Mutants of an antibody Fv against tungsten formylmethanofuran dehydrogenase

The target is a bacterial tungsten formylmethanofuran dehydrogenase, possibly one domain of it: MAQIKFNIERCKSCELCVAACPRKLITMSDDYNPKGVRYACIHDTAKCSACGMCYRTCPDLVIEIEK

The starting antibody Fv, with heavy-chain residues marked H: and light-chain residues marked L:, each chain numbered sequentially: VH: EVQLVESGGGLVKPGGSLKLSCAASGFSISEIAMSWVRQSPEKRLEWVATIMDLFGLTYYPDSVKGRFTISRDNAKNTLYLQMSSLRSDDTAIYYCTRDGYHHGSPAYWGQGTILTVSS VL: DIVVTQSPKFMSTSAGDRVSITCKARQDVRSFLNWYQQKPGQSPKLLIYRASTRHTGVPDRFTGSGSGTDFTLTISSVQSEDVADYFCQQVSTVYSTFGAGTKLELK

Everything said here about structure and binding comes out of computation; nobody has measured any of it.

1. We begin with three edits together: H:tyrosine 59 to valine, L:arginine 30 to lysine and L:valine 94 to leucine. As a result of this set, predicted affinity decreases sharply. In the starting design, H:Tyr59, in CDR-H2, packs against the target's Pro34 and hydrogen-bonds to its backbone. L:Arg30, in CDR-L1, forms a salt bridge with the target's Glu15, and L:Val94, in CDR-L3, packs on the target's Tyr32 and Gly36 and shares a backbone hydrogen bond with Gly36. In the mutant, none of the three settles into a trustworthy position. Valine cannot replace tyrosine's hydroxyl, which may be part of the loss, but the edits came as a group and we cannot divide the blame. The starting design remains the current lead.

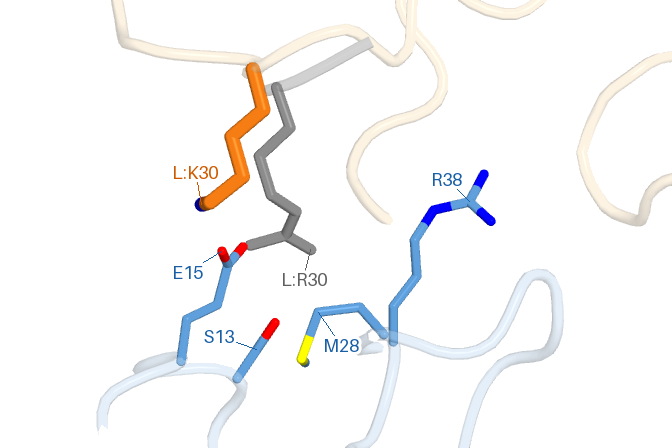
Close-up of L:arginine 30 to lysine, old side chain gray and new one orange, with the target's Ser13, Glu15, Met28 and Arg38 in blue. The close-ups each come from a single predicted structure, whose polar contacts are dashed; the text goes by what most predictions agree on, which may be fewer bonds.

2. Next, H:leucine 57 to tyrosine, L:phenylalanine 32 to proline and L:arginine 50 to lysine. Once these edits are introduced, the predicted interaction between binder and target persists more or less unaltered. The contacts agree. H:Tyr57, in CDR-H2, still packs on the target's Pro34, as leucine did. L:Pro32, in CDR-L1, still touches the target's Arg38. L:Lys50, in CDR-L2, keeps the salt bridge to the target's Asp30, plausibly because lysine carries the same positive charge as arginine. H:Tyr59 also picks up packing on the target's Gly36. With no predicted gain, none of this is carried forward.

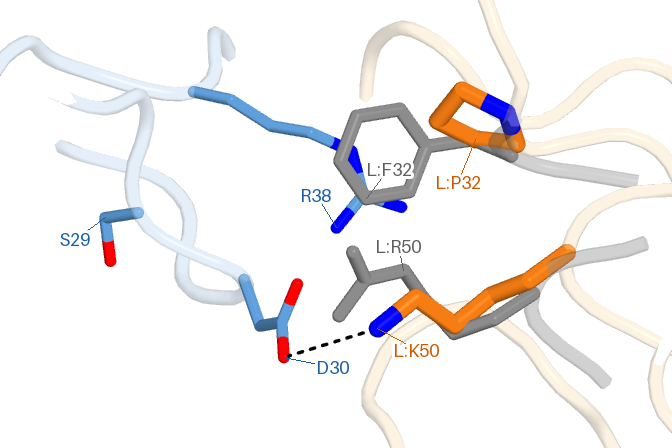
Close-up of L:phenylalanine 32 to proline and L:arginine 50 to lysine, with the target's Ser29, Asp30 and Arg38.

3. Now a single edit, H:glycine 104 to phenylalanine. For predicted binding to the target, it is very harmful. This glycine sits in CDR-H3 and makes only slight contact with the target's Tyr32 and Arg38. So the loss is hardly about a missing interaction. More likely, a large ring does not fit where glycine has no side chain at all. The model finds no reliable placement for the phenylalanine, and the starting design stays in the lead.

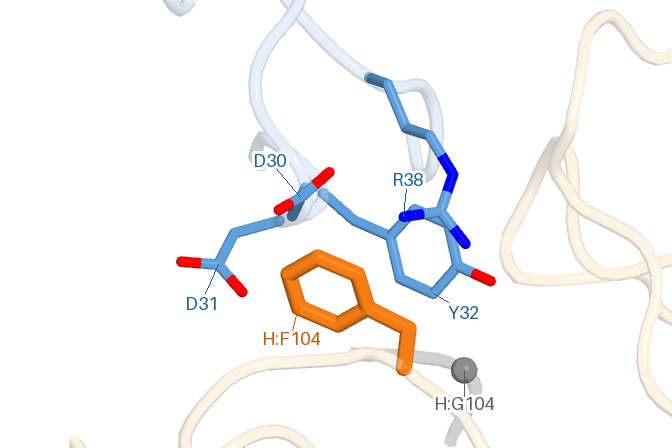
Close-up of H:glycine 104 to phenylalanine, laid onto the earlier design's pose, with the target's Asp30, Asp31, Tyr32 and Arg38.

4. This mutant combines H:leucine 54 to isoleucine, L:phenylalanine 32 to leucine and L:valine 91 to isoleucine. As a result of the three, predicted affinity decreases, though less drastically than in the previous mutant. H:Leu54, in CDR-H2, only grazes the target's Pro34. L:Phe32 packs on the target's Arg38. L:Val91, in CDR-L3, uses its backbone to hydrogen-bond with the target's Tyr32 and Arg38. All three contacts become uncertain. Leucine is greasy but lacks phenylalanine's flat aromatic face, which may matter beside an arginine; the grouping leaves that untested. The lead does not change.

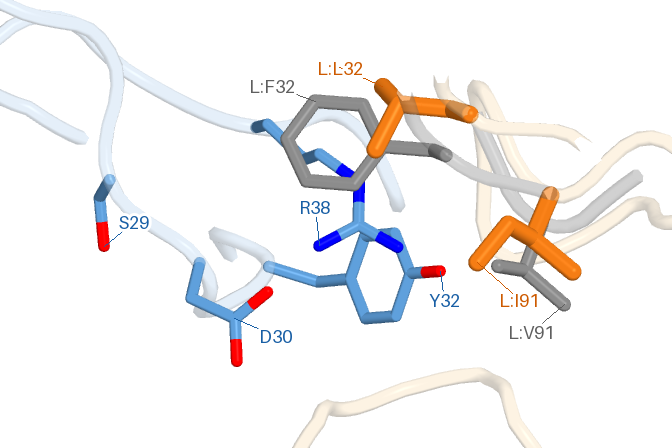
Close-up of L:valine 91 to isoleucine and L:phenylalanine 32 to leucine, with the target's Ser29, Asp30, Tyr32 and Arg38.

5. Three light-chain edits follow: L:arginine 50 to lysine, L:valine 91 to isoleucine and L:valine 94 to glutamine. Once they are introduced, the predicted interaction weakens greatly. At stake are the salt bridge from L:Arg50 to the target's Asp30, the backbone hydrogen bonds from L:Val91 to Tyr32 and Arg38, and the contacts of L:Val94 with Tyr32 and Gly36. None can be placed with confidence in the mutant. Glutamine is longer and more polar than valine, so it may suit the packing spot at 94 poorly. The lysine already appeared in a mutant that held level, so it is not an obvious culprit. We keep the starting design.

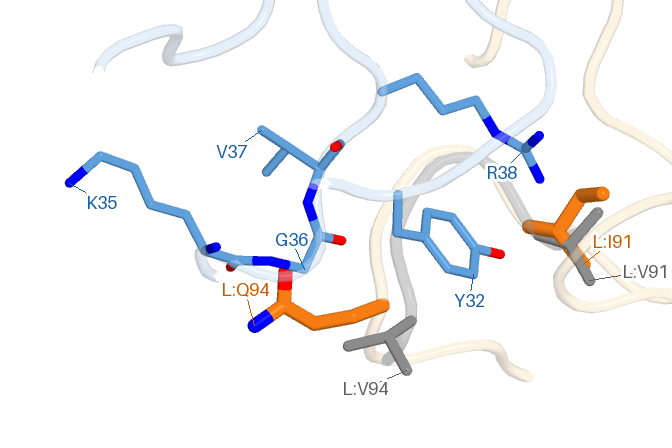
Close-up of L:valine 94 to glutamine and L:valine 91 to isoleucine, laid onto the earlier design's pose, with the target's Tyr32, Lys35, Gly36, Val37 and Arg38.

6. Here is another single edit, L:valine 91 to threonine. For predicted binding to the target, it is beneficial. The backbone hydrogen bonds to the target's Tyr32 and Arg38 both survive, and a further hydrogen bond to Arg38 appears. The likely reason is simple: threonine is close to valine in size but brings a hydroxyl, where valine has nothing polar to offer. Nearby, L:Phe32 now packs on the target's Asp30 as well as Arg38. Because the edit stands alone, the predicted gain belongs to it. L:Thr91 is carried forward, and this mutant becomes the current lead.

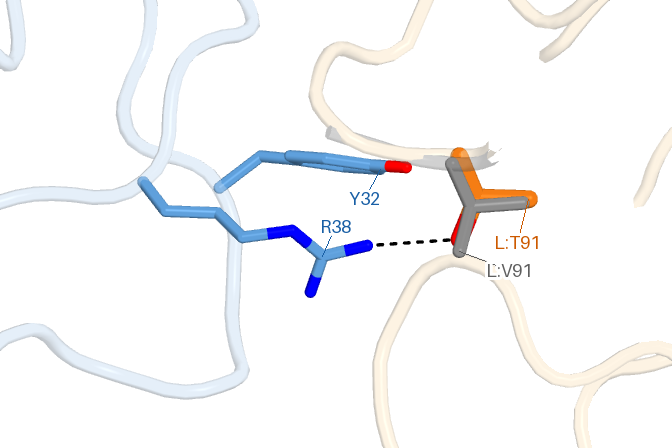
Close-up of L:valine 91 to threonine, with the target's Tyr32 and Arg38.

7. On that new lead we place H:glycine 104 to glutamine, L:arginine 30 to glutamate and L:threonine 91 to isoleucine. As a result, predicted affinity drops steeply. In the lead, L:Arg30 bridges to the target's Glu15, hydrogen-bonds to Ser13 and packs on Met28. Glutamate reverses the charge, setting negative against negative at Glu15, which probably hurts. The isoleucine also gives up the threonine hydroxyl, and the glutamine adds bulk at the glycine position. No edited residue finds a dependable pose, and the shares of the damage cannot be separated. The lead stands.

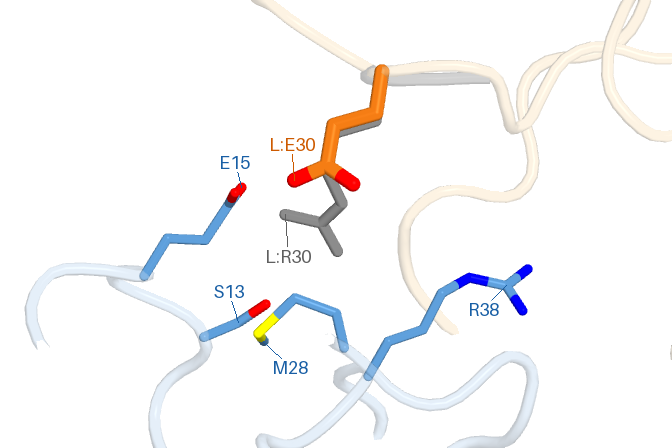
Close-up of L:arginine 30 to glutamate, laid onto the earlier design's pose, with the target's Ser13, Glu15, Met28 and Arg38.

8. The next set is L:phenylalanine 32 to leucine, L:arginine 50 to lysine and L:threonine 93 to alanine. Once it is introduced, the predicted interaction weakens severely. In the lead, L:Phe32 packs on the target's Asp30 and Arg38, L:Arg50 packs on and bridges to Asp30, and L:Thr93, in CDR-L3, hydrogen-bonds to Tyr32 through its backbone. The model loses its grip on all three. Leucine again removes the aromatic ring, a plausible contributor. Alanine still has a backbone, so its part in the loss is unclear. The lead is unchanged.

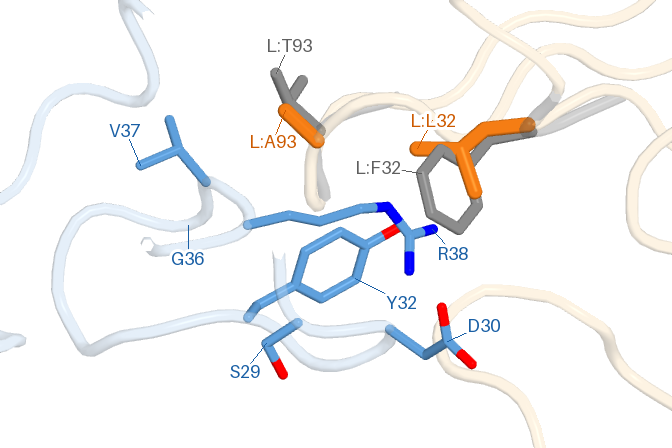
Close-up of L:phenylalanine 32 to leucine and L:threonine 93 to alanine, laid onto the earlier design's pose, with the target's Ser29, Asp30, Tyr32, Gly36, Val37 and Arg38.

9. We now try H:tyrosine 59 to phenylalanine, L:phenylalanine 32 to arginine and L:valine 94 to phenylalanine. For predicted binding, the combination is extremely harmful. The first edit removes only a hydroxyl, but that hydroxyl is what lets H:Tyr59 hydrogen-bond to the backbone of the target's Pro34. The second puts a positive charge near the target's Arg38, where repulsion is a fair suspicion. The third swaps a small side chain for a large ring beside Tyr32 and Gly36. No edited residue is placed reliably, and no single one can be held responsible. The lead holds its place.

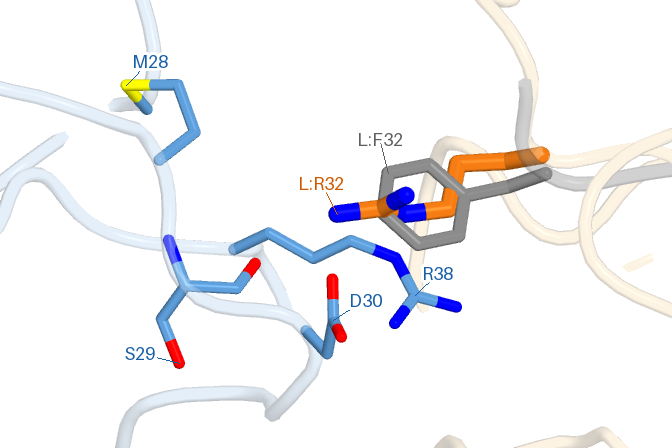
Close-up of L:phenylalanine 32 to arginine, laid onto the earlier design's pose, with the target's Met28, Ser29, Asp30 and Arg38.

10. L:phenylalanine 32 to proline returns, this time alone. As a result of this edit, predicted affinity decreases markedly. Proline still packs on the target's Arg38 but no longer on Asp30. Across the interface, H:His103 in CDR-H3 loses its backbone hydrogen bond to the target's Asp31, and its side chain loses both the hydrogen bond to Tyr32's backbone and the packing on Tyr32. The same proline sat in the mutant that held level, but there the phenylalanine it replaced touched only Arg38. Perhaps proline, small and without an aromatic ring, now has more to replace. The lead remains.

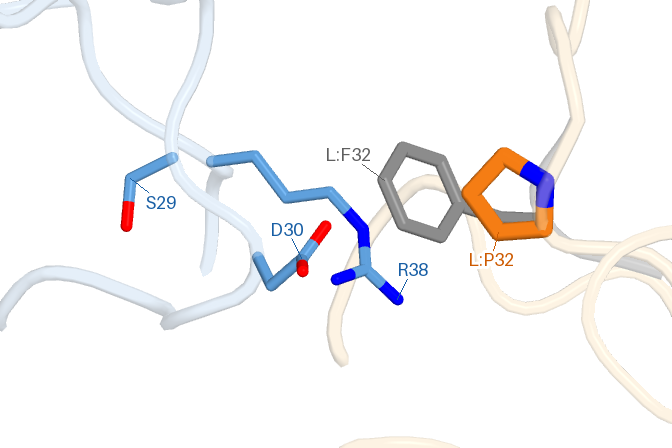
Close-up of L:phenylalanine 32 to proline, with the target's Ser29, Asp30 and Arg38.

11. This mutant carries H:histidine 102 to serine, H:glycine 104 to isoleucine and L:threonine 91 to valine. Once these edits are in, the predicted interaction weakens dramatically. In the lead, H:His102, in CDR-H3, packs on the target's Asp30 and hydrogen-bonds to its backbone. L:Thr91 has its extra hydrogen bond to Arg38, which valine cannot make. Isoleucine adds bulk at a position where phenylalanine alone already fares badly. The new residues have no clear positions, and the three effects stay entangled. Nothing is carried forward.

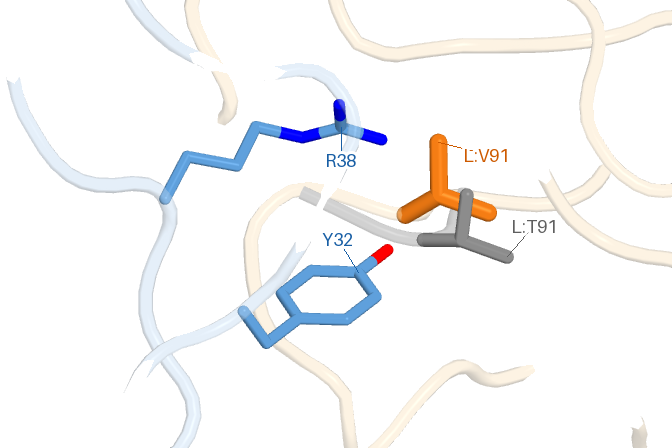
Close-up of L:threonine 91 to valine, with the target's Tyr32 and Arg38.

12. A single edit again, L:serine 31 to asparagine. For predicted binding to the target, it is strongly harmful. That is curious, because this CDR-L1 residue makes no lasting contact with the target before or after. What changes is H:His103: it gains a hydrogen bond to the target's Asp31, but loses its backbone bond to that residue and its side chain's bonding and packing at Tyr32. The contacts do not tell us how an edit at 31 leads there, so we leave the cause open. The lead stays put.

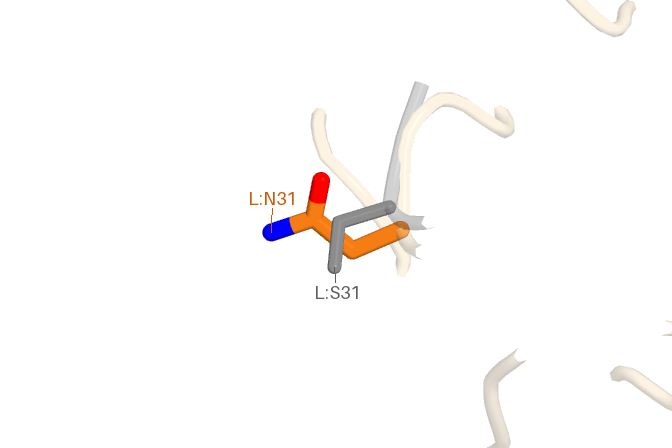
Close-up of L:serine 31 to asparagine, with no target residue near enough to be drawn.

13. We go on to L:phenylalanine 32 to tryptophan, L:threonine 93 to alanine and L:valine 94 to threonine. As a result, predicted affinity falls heavily. Tryptophan keeps an aromatic ring facing the target's Asp30 and Arg38, yet it is larger than phenylalanine and may not fit. Threonine is similar in size to valine but more polar, beside Tyr32 and Gly36. The computed pose is unreliable at all three positions, so which edit matters most remains unknown. The lead survives.

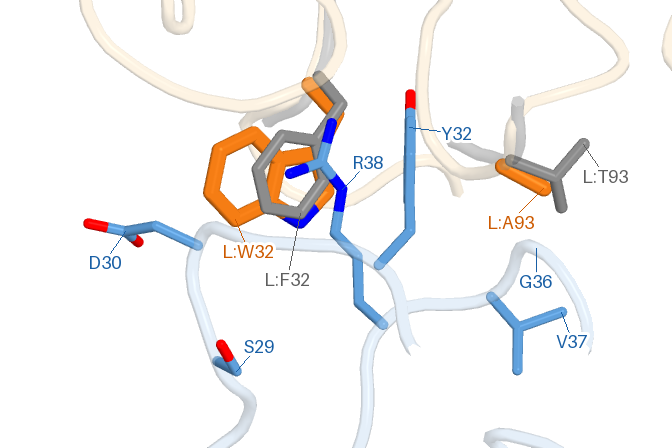
Close-up of L:phenylalanine 32 to tryptophan and L:threonine 93 to alanine, with the target's Ser29, Asp30, Tyr32, Gly36, Val37 and Arg38.

14. One edit in the heavy chain: H:methionine 52 to aspartate. Once it is introduced, the predicted interaction weakens by a wide margin. H:Met52, in CDR-H2, packs on the target's Tyr32, and the aspartate makes no stable contact with the target at all. The inference is straightforward: a short, charged side chain is a poor substitute for a long, greasy one against an aromatic ring. The methionine stays, and so does the lead.

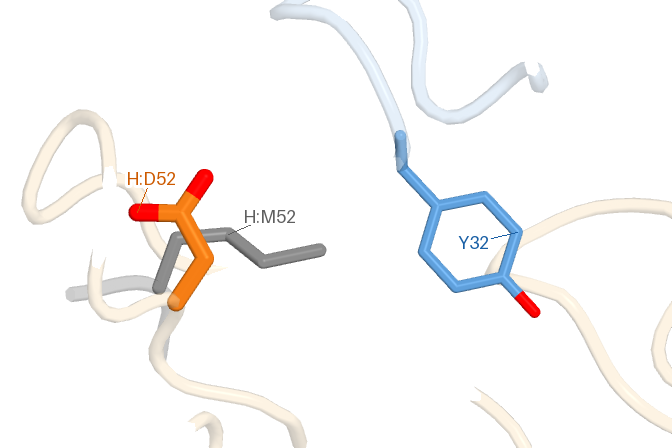
Close-up of H:methionine 52 to aspartate, with the target's Tyr32.

15. Next come H:histidine 103 to arginine, L:arginine 30 to asparagine and L:phenylalanine 32 to aspartate. For predicted binding, the trio is harmful, though not among the heaviest losses. There are gains: H:Arg103 forms a salt bridge with the target's Asp31, and L:Asp32 forms one with Arg38. Against them, histidine's hydrogen bonds to Asp31 and to Tyr32's backbone disappear, L:Asp32 no longer packs on Asp30, and L:Ser92 loses its backbone bond to Arg38. L:Asn30 keeps only a hydrogen bond to Glu15; being uncharged, it cannot form the salt bridge. New charge pairs apparently do not repay what is given up. The lead is kept.

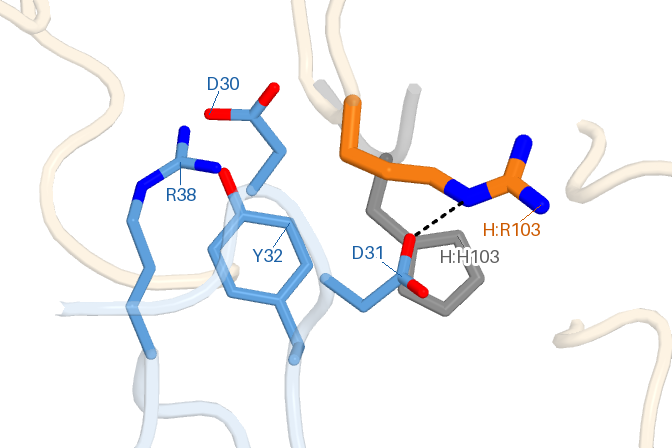
Close-up of H:histidine 103 to arginine, with the target's Asp30, Asp31, Tyr32 and Arg38.

16. Now H:leucine 57 to tyrosine, H:histidine 102 to isoleucine and L:phenylalanine 32 to tyrosine. As a result of these edits, predicted affinity increases. H:Tyr57 packs on the target's Pro34, as leucine did, and H:Tyr59 adds packing on Gly36. H:Ile102 still packs on Asp30 but gives up histidine's hydrogen bond to that residue's backbone. L:Tyr32 keeps the packing on Asp30 and Arg38 and gains a hydrogen bond to Asp30, plausibly because it retains the ring and adds a hydroxyl. The three are not tested apart, so the credit is shared. All are carried forward with L:Thr91, and this mutant takes the lead.

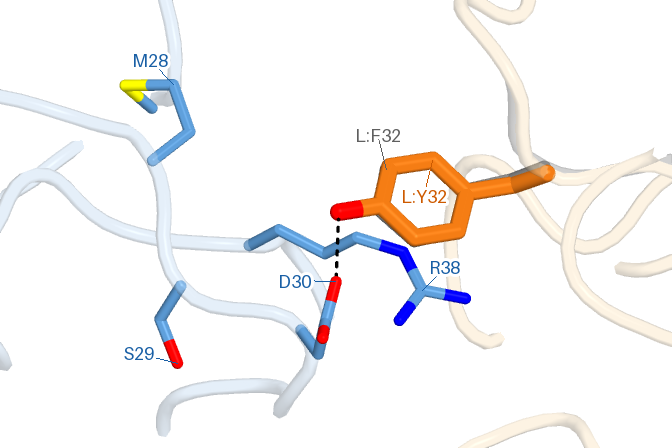
Close-up of L:phenylalanine 32 to tyrosine, with the target's Met28, Ser29, Asp30 and Arg38.

That mutant is the overall best, with binding predicted to be far better than the starting design's, though confidence in its modelled interface is only moderate: VH: EVQLVESGGGLVKPGGSLKLSCAASGFSISEIAMSWVRQSPEKRLEWVATIMDLFGYTYYPDSVKGRFTISRDNAKNTLYLQMSSLRSDDTAIYYCTRDGYIHGSPAYWGQGTILTVSS VL: DIVVTQSPKFMSTSAGDRVSITCKARQDVRSYLNWYQQKPGQSPKLLIYRASTRHTGVPDRFTGSGSGTDFTLTISSVQSEDVADYFCQQTSTVYSTFGAGTKLELK

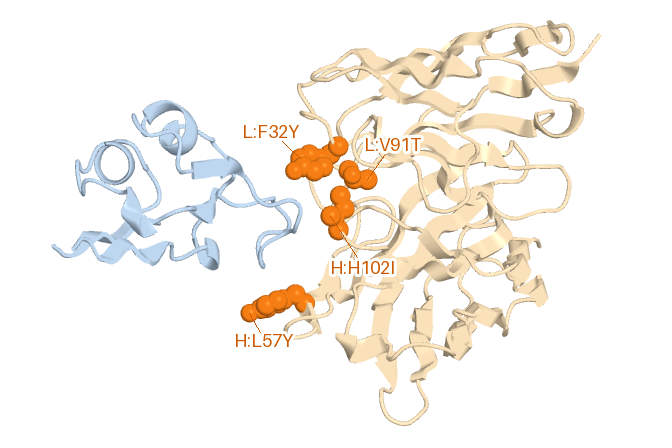
The whole final complex, target pale blue and binder pale orange, with the side chains that differ from the start shown as orange spheres.

So what does this target want from a binder? The predictions favor a small, hydroxyl-bearing threonine at L:91, facing the target's Arg38; that is the one gain we can pin to a single edit. At L:32 they favor an aromatic ring, with tyrosine's hydroxyl a likely but unisolated bonus near Asp30. Proline there is costly on its own in the improved design, and leucine, tryptophan, arginine and aspartate appear only in losing groups.

Positive charge suits the target's acidic spots. L:Arg30 pairs with Glu15, and every replacement comes in a losing group. L:Arg50 pairs with Asp30; lysine can keep that bridge, but its overall value is unsettled. In the heavy chain, the predictions favor greasy methionine at 52 against Tyr32, tyrosine at 59 against Pro34, and histidine at 103 reaching Asp31, Tyr32 and Arg38. Tyrosine at 57 and isoleucine at 102 sit in the best design, without separate proof of their worth.

As for what to avoid, bulk at H:Gly104 is the clearest case, since phenylalanine fails there alone. A charge at H:52 is another. Valine at L:94 is best left in place, as leucine, glutamine, phenylalanine and threonine all sit in losing groups. L:Ser31 also deserves caution: it touches nothing, yet changing it to asparagine is predicted to cost a great deal, for reasons the contacts do not reveal.